Editing an antibody Fv against a CsbD-like protein

The target is a CsbD-like domain-containing protein from Desulfuromonadales.

Target sequence: MTNEELRARWHQLRGLAREFWGELTGDDVNFIGGQRELLVGKLEEKYGMSREEAEKQVEEFFNSVAGPEA

Starting Fv, with VH and VL each numbered sequentially: VH: QVQLVQSGAEVKKPGSSVKVSCKASGYTFTNYNINWVRQAPGQGLEYLGIILTKIDRTNYNEKFKGRVTITADKSTSTAYMELSSLRSEDTAVYYCARQAFIIELVDDPFDVWGQGTMVTVSS VL: DVVMTQSPLSLPVTLGQPASISCRSSQSLDDGDESLDFYWFQQRPGQSPRRLIYQASKRSSGVPDRFSGSGSGTDFTLKISRVEAEDVGVYYCMQTLENPPTFGQGTKLEIK

Backbone model:
């Protein structure tokens, strides 16, 4: 998912992100506002993970919510 | 047809554990998360937790942390909820309910519920 | 936890008359995208809960148009324009904005 797609779809994705990362709050997802850098940064902050691991999880999230066609 | 079919009623003694199953059919199991909710006799609904079936991530209601374990078996399209250290106040009907985790379906949470599993805890 | 408070808790209604159920949350459910993390469920006697309304105001598939939901922020309402015998049961509101999801206490609708 591109940065442009993420920003455009954030209103659909924010709830899924909170389910994927249970430590994210409503204030966190508002702060992120569909910006990949801010999502990665919040994961580093909330989970204490490295940037590499945070970026890996963000990719896993996008792959999970995109899903295969039926 | 889409359905969630739960395991049968159980009678348990205090201090024991119970494991309830929830078998999904008629849809792609990994496109939906499974929530667990309970209802004590004559009372309202109480949320237990969720499993993200694609990746086996769980989030639990803090009230039940340490006593509840939710798992899923992708090969059988079945989710499980285990509640340990049972007390009489855990007597309830336990429900599973699905929630979409795919962006095309995200606006349809809690659309299908299992039939419920009565768990009775008595000495 | 967000506390969801329903009123009334018991609602006897004459067939064909309207009914209205309120739900108030202990904090605003507005998260910048409106109050969309709010739901109404119906539980008929002896059955599992059934989702009636999602996103505060949208009817689930198969729900008659006599059911309508409205509200935002902390105050939400479920209305039934003409109560029918099949509407007997307990109605629950729910929020999913904050973890854990929480339900109202329920409103028991009965025909008098």
């Amino acid at each position: 998912m591109t940065n442009e797609e993420l920003r455009a779809r954030w209103h659909q994705l924010r709830g899924l992100a909170r389910e994927f990362w249970g430590e994210l709050t409503g204030d966190d997802v508002n702060f992120i506002g569909g910006q990949r850098e801010l999502l990665v940064g919040k994961l580093e902050e909330k989970y204490g993970m490295s940037r590499e691991e945070a970026e890996k999880q963000v990719e896993e999230f996008f792959n999970s919510v995109a899903g295969p066609e039926a | 047809q889409v359905q969630l079919v739960q395991s049968g009623a159980e009678v348990k003694k205090p201090g024991s554990s119970v494991k309830v199953s929830c078998k999904a059919s008629g849809y792609t199991f990994t496109n939906y998360n499974i929530n667990w909710v309970r209802q004590a006799p004559g009372q309202g609904l109480e949320y237990l937790g969720i499993i993200l079936t694609k990746i086996d991530r769980t989030n639990y209601n803090e009230k039940f942390k340490g006593r509840v374990t939710i798992t899923a078996d992708k090969s059988t399209s079945t989710a499980y909820m285990e509640l340990s250290s049972l007390r009489s106040e855990d007597t309830a009907v336990y429900y599973c309910a699905r929630q979409a985790f795919i962006i095309e379906l995200v606006d349809d949470p809690f659309d299908v519920w299992g039939q419920g599993t009565m768990v009775t805890v008595s000495s | 936890d967000v506390v969801m408070t329903q009123s009334p808790l018991s609602l006897p209604v004459t067939l064909g008359q309207p009914a209205s159920i309120s739900c108030r949350s202990s904090q605003s459910l507005d998260d910048g995208d409106e109050s969309l993390d709010f739901y109404w469920f119906q539980q008929r006697p002896g059955q599992s809960p059934r989702r009636l309304i999602y996103q505060a105001s949208k009817r689930s598939s198969g729900v008659p148009d006599r059911f309508s939901g409205s509200g935002s922020g902390t105050d939400f309402t479920l209305k039934i324009s003409r109560v029918e015998a099949e509407d007997v049961g307990v109605y629950y509101c729910m929020q999913t904005l904050e973890n854990p999801p929480t339900f109202g206490q329920g409103t028991k609708l009965e025909i008098k």

All structures and binding outcomes here are computed predictions, and none has been checked by experiment.

1. Problem: VH F101 rests against target L16, F20, F61 and V65, while VL E98 grazes target R18 and G26. What does VH F101I/VL E98Y do? Solution: Predicted binding is far weaker, so the starting design stays. The candidate has no reliably modelled position on the target, which leaves no contacts to show which edit is responsible.

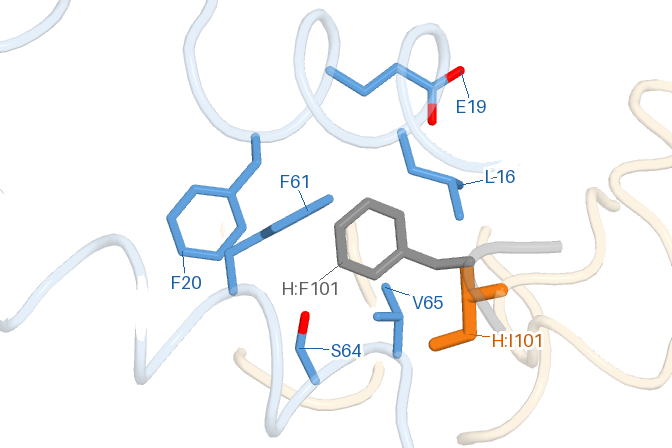
VH F101I near target L16, E19, F20, F61, S64 and V65, with the old side chain gray, the new one orange and the target residues blue. Here and below, any dashes link polar atoms that lie close in one sampled model; the discussion ignores those that don't recur across predictions.

2. Problem: VH R57 lies against target F20 and hydrogen-bonds to its backbone, and VH I102 contacts target V65 and G67. How does VH R57Y/I102L fare? Solution: Predicted affinity decreases, and the pair is dropped. The tyrosine still touches target F20 but lacks the hydrogen bond, and the leucine keeps only target V65. Either edit could be at fault, and a new contact between VL E98 and target T25 does not compensate.

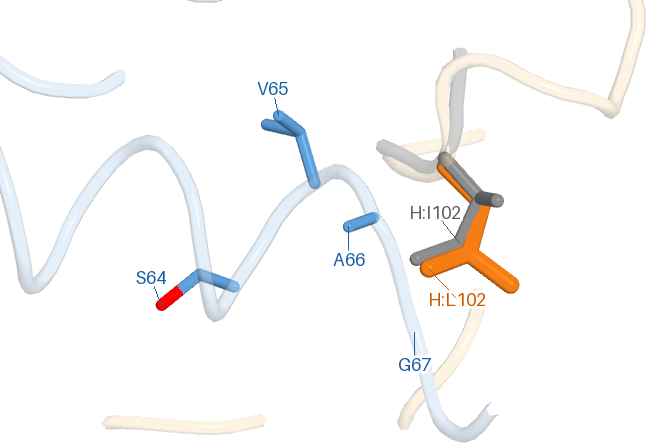
VH I102L beside target S64, V65, A66 and G67.

3. Problem: VH A100 brushes target L16, and neighboring VH F101 covers the target's hydrophobic patch of L16, F20, F61 and V65. What follows from VH A100P/F101A? Solution: The pair is predicted to improve binding and gives the best design so far. Both new residues touch the target only lightly, but VH I50 now meets target E19, and VL L97 meets target G26. A stiffer, slimmer CDR-H3 may let other loops settle closer, though neither edit can be credited alone.

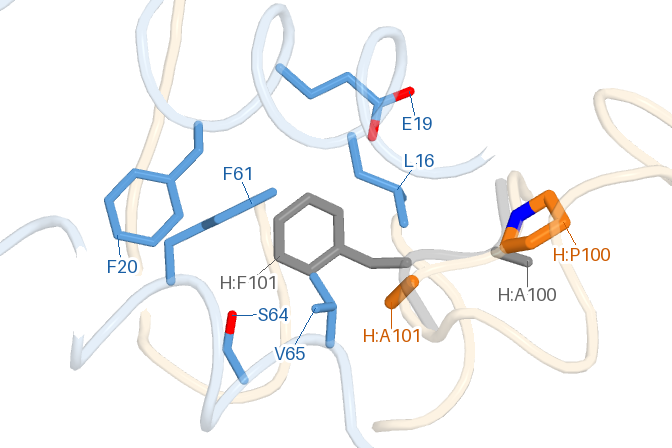
VH A100P/F101A with target L16, E19, F20, F61, S64 and V65.

4. Problem: VH P100 skims target L16 and E19, while VL N99 hydrogen-bonds to the backbone of target R18 and G22. What happens with VH P100Y/VL N99Q? Solution: Predicted affinity decreases sharply, and neither edit is kept. The tyrosine bonds to the backbone of target Q12 and presses on target L16, which loses its contact with VH V106. The longer glutamine gives up the asparagine's hydrogen bonds. Their loss, crowding by the ring, or both may explain the drop.

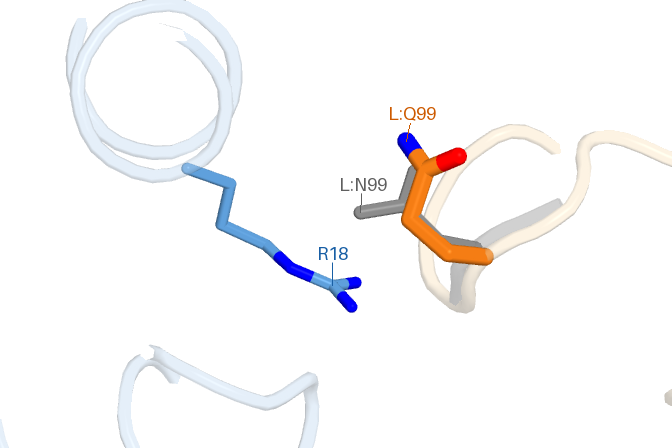
VL N99Q near target R18, with the old binder laid onto the new pose.

5. Problem: VH T30, in CDR-H1, has no lasting contact with the target. Does VH T30S matter? Solution: Predicted binding is essentially unchanged, and threonine stays. Serine makes no lasting contact either, so the missing methyl group probably has little role at the interface.

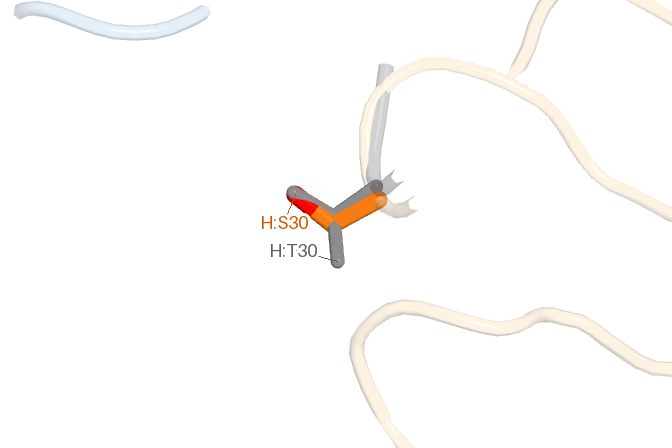
VH T30S, with no target residue near enough to draw.

6. Problem: VH Q99 touches and hydrogen-bonds to target E19, whereas VL L36 has no consistent partner on the target. What is the effect of VH Q99H/VL L36R? Solution: This candidate is superior by the score, and both edits carry forward. The histidine lets go of target E19, while the arginine lies against target H11. The gain could come from that new contact, from removing glutamine beside target E19, or from both.

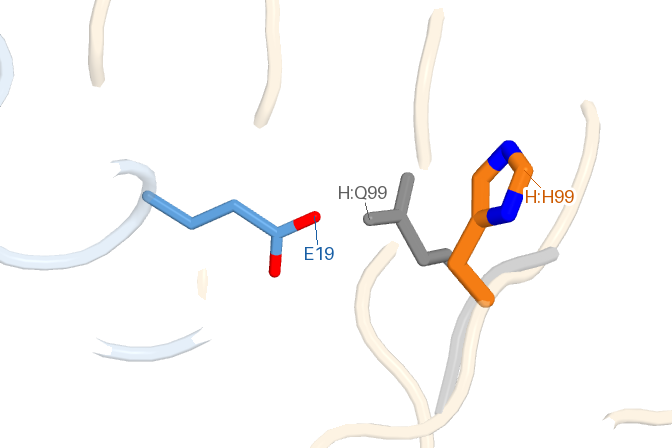
VH Q99H beside target E19.

7. Problem: VL R36, in CDR-L1, now contacts target H11. What does VL R36Q change? Solution: Predicted affinity holds level, and arginine remains. Glutamine makes no stable contact, so touching target H11 seems dispensable. That hints that VH Q99H mattered in the previous candidate, without proving it.

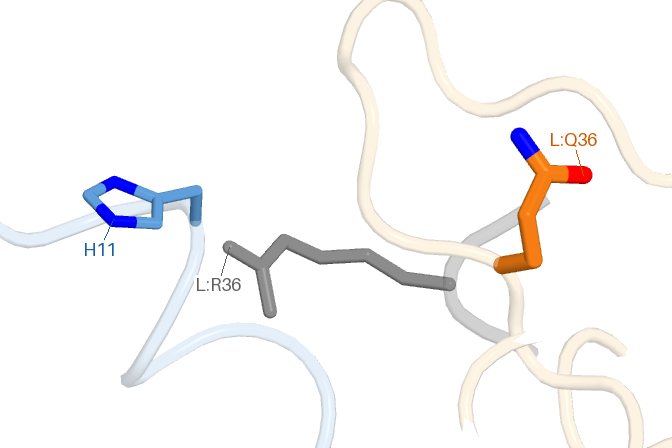
VL R36Q beside target H11.

8. Problem: VH H99, at the base of CDR-H3, makes no persistent contact with the target. How does VH H99S compare? Solution: Predicted binding is stronger, making this the best design so far. Serine only grazes target E19, but VH I55 gains contact with target S64, and VL N99 bonds to the backbone of target R18. The small side chain probably gives the surrounding loops room to fit.

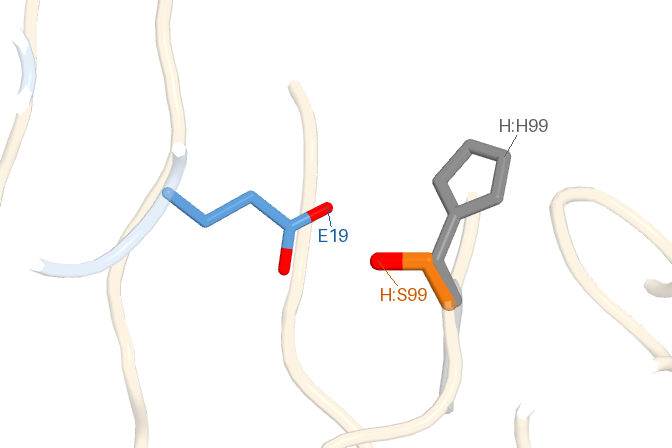
VH H99S beside target E19.

9. Problem: VL D37 forms salt bridges with target R14 and R18. What comes of lengthening it with VL D37E? Solution: The candidate is about equal by the score, so aspartate stays. Glutamate merely brushes target G15, the bridges disappear, and VL D31 also loses its bridge to target R14. The contacts do not explain why this costs so little.

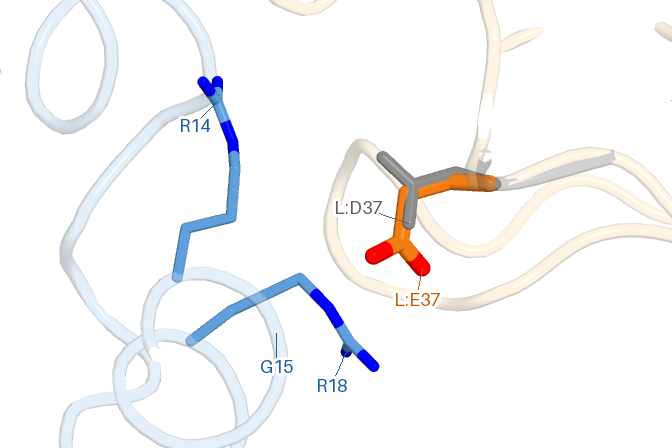
VL D37E with target R14, G15 and R18.

10. Problem: VH L52 sits against target E19 and F20, and VL G32 has no regular target contact. Does VH L52F/VL G32A shift the prediction? Solution: Predicted affinity is about the same, and the pair is set aside. Phenylalanine keeps the leucine's partners, and alanine just reaches target N30. VH I55 trades target S64 for E60, VH K54 loses its bond to the target S64 backbone, and VH N59 gains one to the target F20 backbone. These exchanges may cancel out.

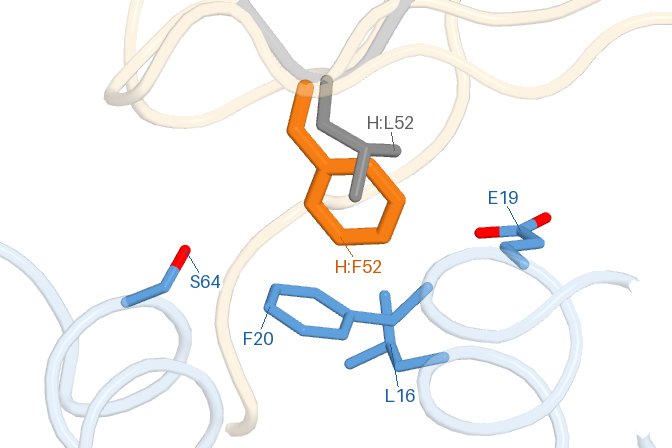
VH L52F among target L16, E19, F20 and S64.

11. Problem: VL D31 leans on target R14 and forms a salt bridge with it. What if VL D31S removes the charge? Solution: Predicted binding is comparable, and the edit is not adopted. Serine hydrogen-bonds to target R14 and N30, which may stand in for the bridge.

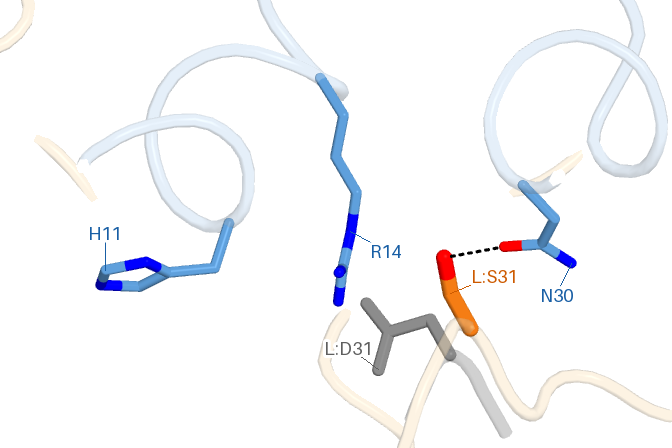
VL D31S with target H11, R14 and N30.

12. Problem: How does VL D31Q, a longer neutral replacement for that same partner of target R14, perform? Solution: Predicted affinity again hardly moves, so aspartate remains. Glutamine touches target R14 without a bridge, and the positive VL R36 now lies near that positive target residue, at no evident net cost.

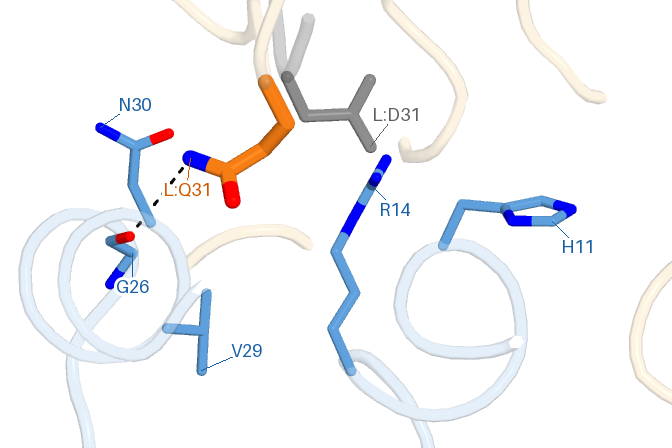
VL D31Q with target H11, R14, G26, V29 and N30.

13. Problem: VL D31 still pairs with target R14. What about the branched alcohol of VL D31T? Solution: The edit is predicted to leave binding much as it is and is not kept. Threonine both touches and hydrogen-bonds to target R14. Together, these neutral replacements suggest that a polar side chain is enough here.

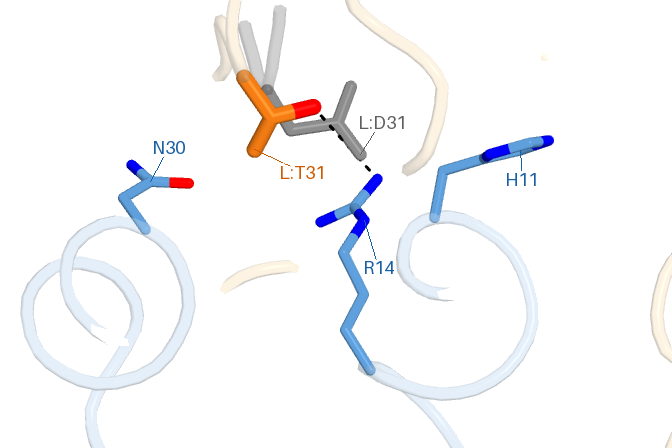
VL D31T with target H11, R14 and N30.

14. Problem: VL L97, in CDR-L3, hydrogen-bonds to target R18 through its own backbone. What does VL L97W do there? Solution: Predicted affinity increases, and the edit joins the best design so far. Tryptophan keeps that bond, lies across target G26 and D27, and adds a backbone-to-backbone bond with target G26. Nearby, the VL D30 backbone bonds to target N30, VL R36 bonds to the target H11 backbone, and VL E98 meets target T25. In exchange, VL D31 loses its salt bridge, and VL E98 and N99 lose bonds to the backbone of target G26 and R18, respectively. Glycine leaves the target helix exposed, which plausibly suits a broad, flat ring.

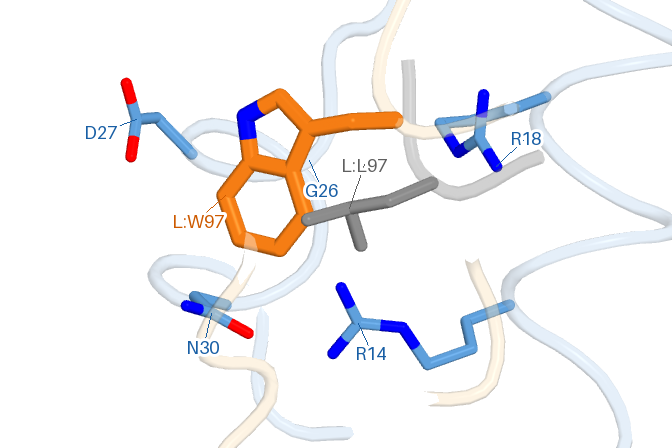
VL L97W with target R14, R18, G26, D27 and N30.

15. Problem: VH R57, in CDR-H2, contacts target F20 and bonds to its backbone. How does VH R57F fare on its own? Solution: It is predicted to impair binding, so arginine stays. Like the earlier tyrosine, phenylalanine touches target F20 without the hydrogen bond. The cause could be that loss or an awkward fit of the rigid ring.

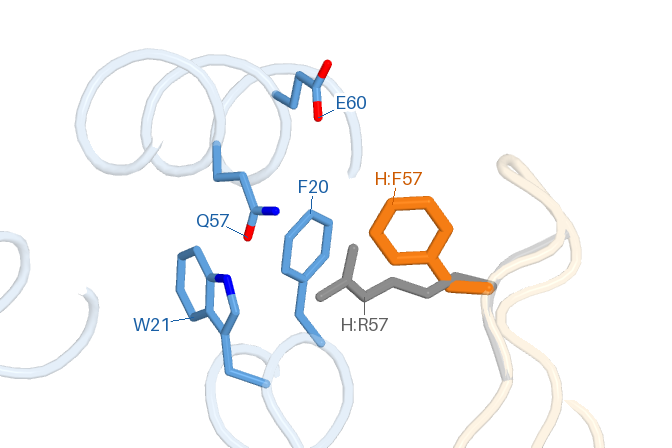
VH R57F with target F20, W21, Q57 and E60.

16. Problem: VH R57 retains its hold on target F20, and VH V106 rests on target Q12 and L16. What results from VH R57L/V106A? Solution: Predicted binding is about as strong as before, and neither edit is kept. Leucine touches target F20 without the bond, and alanine keeps only target Q12. Unless VH V106A masks a penalty, ring shape explains the phenylalanine result better than the missing bond does.

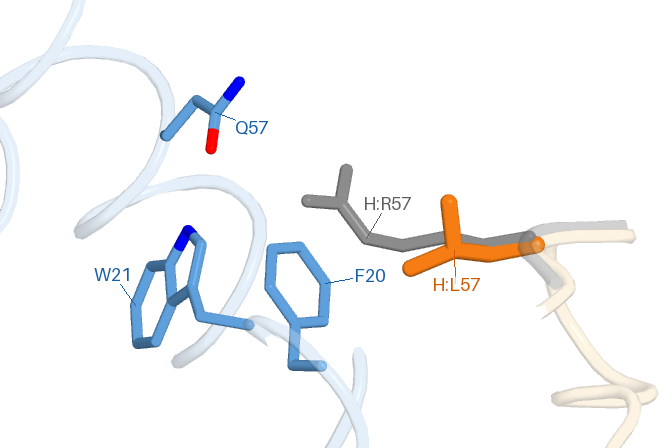
VH R57L with target F20, W21 and Q57.

The best design overall is candidate 14, which carries VH Q99S/A100P/F101A and VL L36R/L97W. Its interface is modelled with confidence, and its predicted binding is far stronger than that of the start.

Final sequences: VH: QVQLVQSGAEVKKPGSSVKVSCKASGYTFTNYNINWVRQAPGQGLEYLGIILTKIDRTNYNEKFKGRVTITADKSTSTAYMELSSLRSEDTAVYYCARSPAIIELVDDPFDVWGQGTMVTVSS VL: DVVMTQSPLSLPVTLGQPASISCRSSQSLDDGDESRDFYWFQQRPGQSPRRLIYQASKRSSGVPDRFSGSGSGTDFTLKISRVEAEDVGVYYCMQTWENPPTFGQGTKLEIK

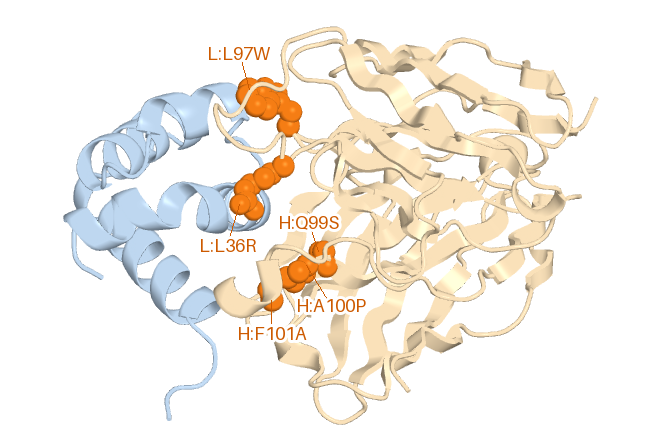
The final complex, with the target pale blue, the binder pale orange and side chains that differ from the start shown as orange spheres.

Against this target, the predictions favor aliphatic side chains supported by hydrogen bonds, many of them to the target backbone. VH I50, L52 and I55 cover target E19 and F20, where VH N33, R57 and N59 supply the bonds. VH I102, I103 and V106 span target R9, Q12, L13, L16, V65 and G67, while VH K54 holds target S64. In VL, the predictions favor a broad aromatic at 97 over target G26 and D27, with VL N99 bonding to target G22. They also favor compact residues at the base of CDR-H3: serine at VH 99, followed by the proline and alanine pair.

Polar residues suit VL 31, 36 and 37, near target H11, R14 and R18, but individual salt bridges appear optional. The predictions argue against an aromatic ring at VH 57, and most strongly against VH F101I/VL E98Y and VH P100Y/VL N99Q, whose effects are known only as pairs.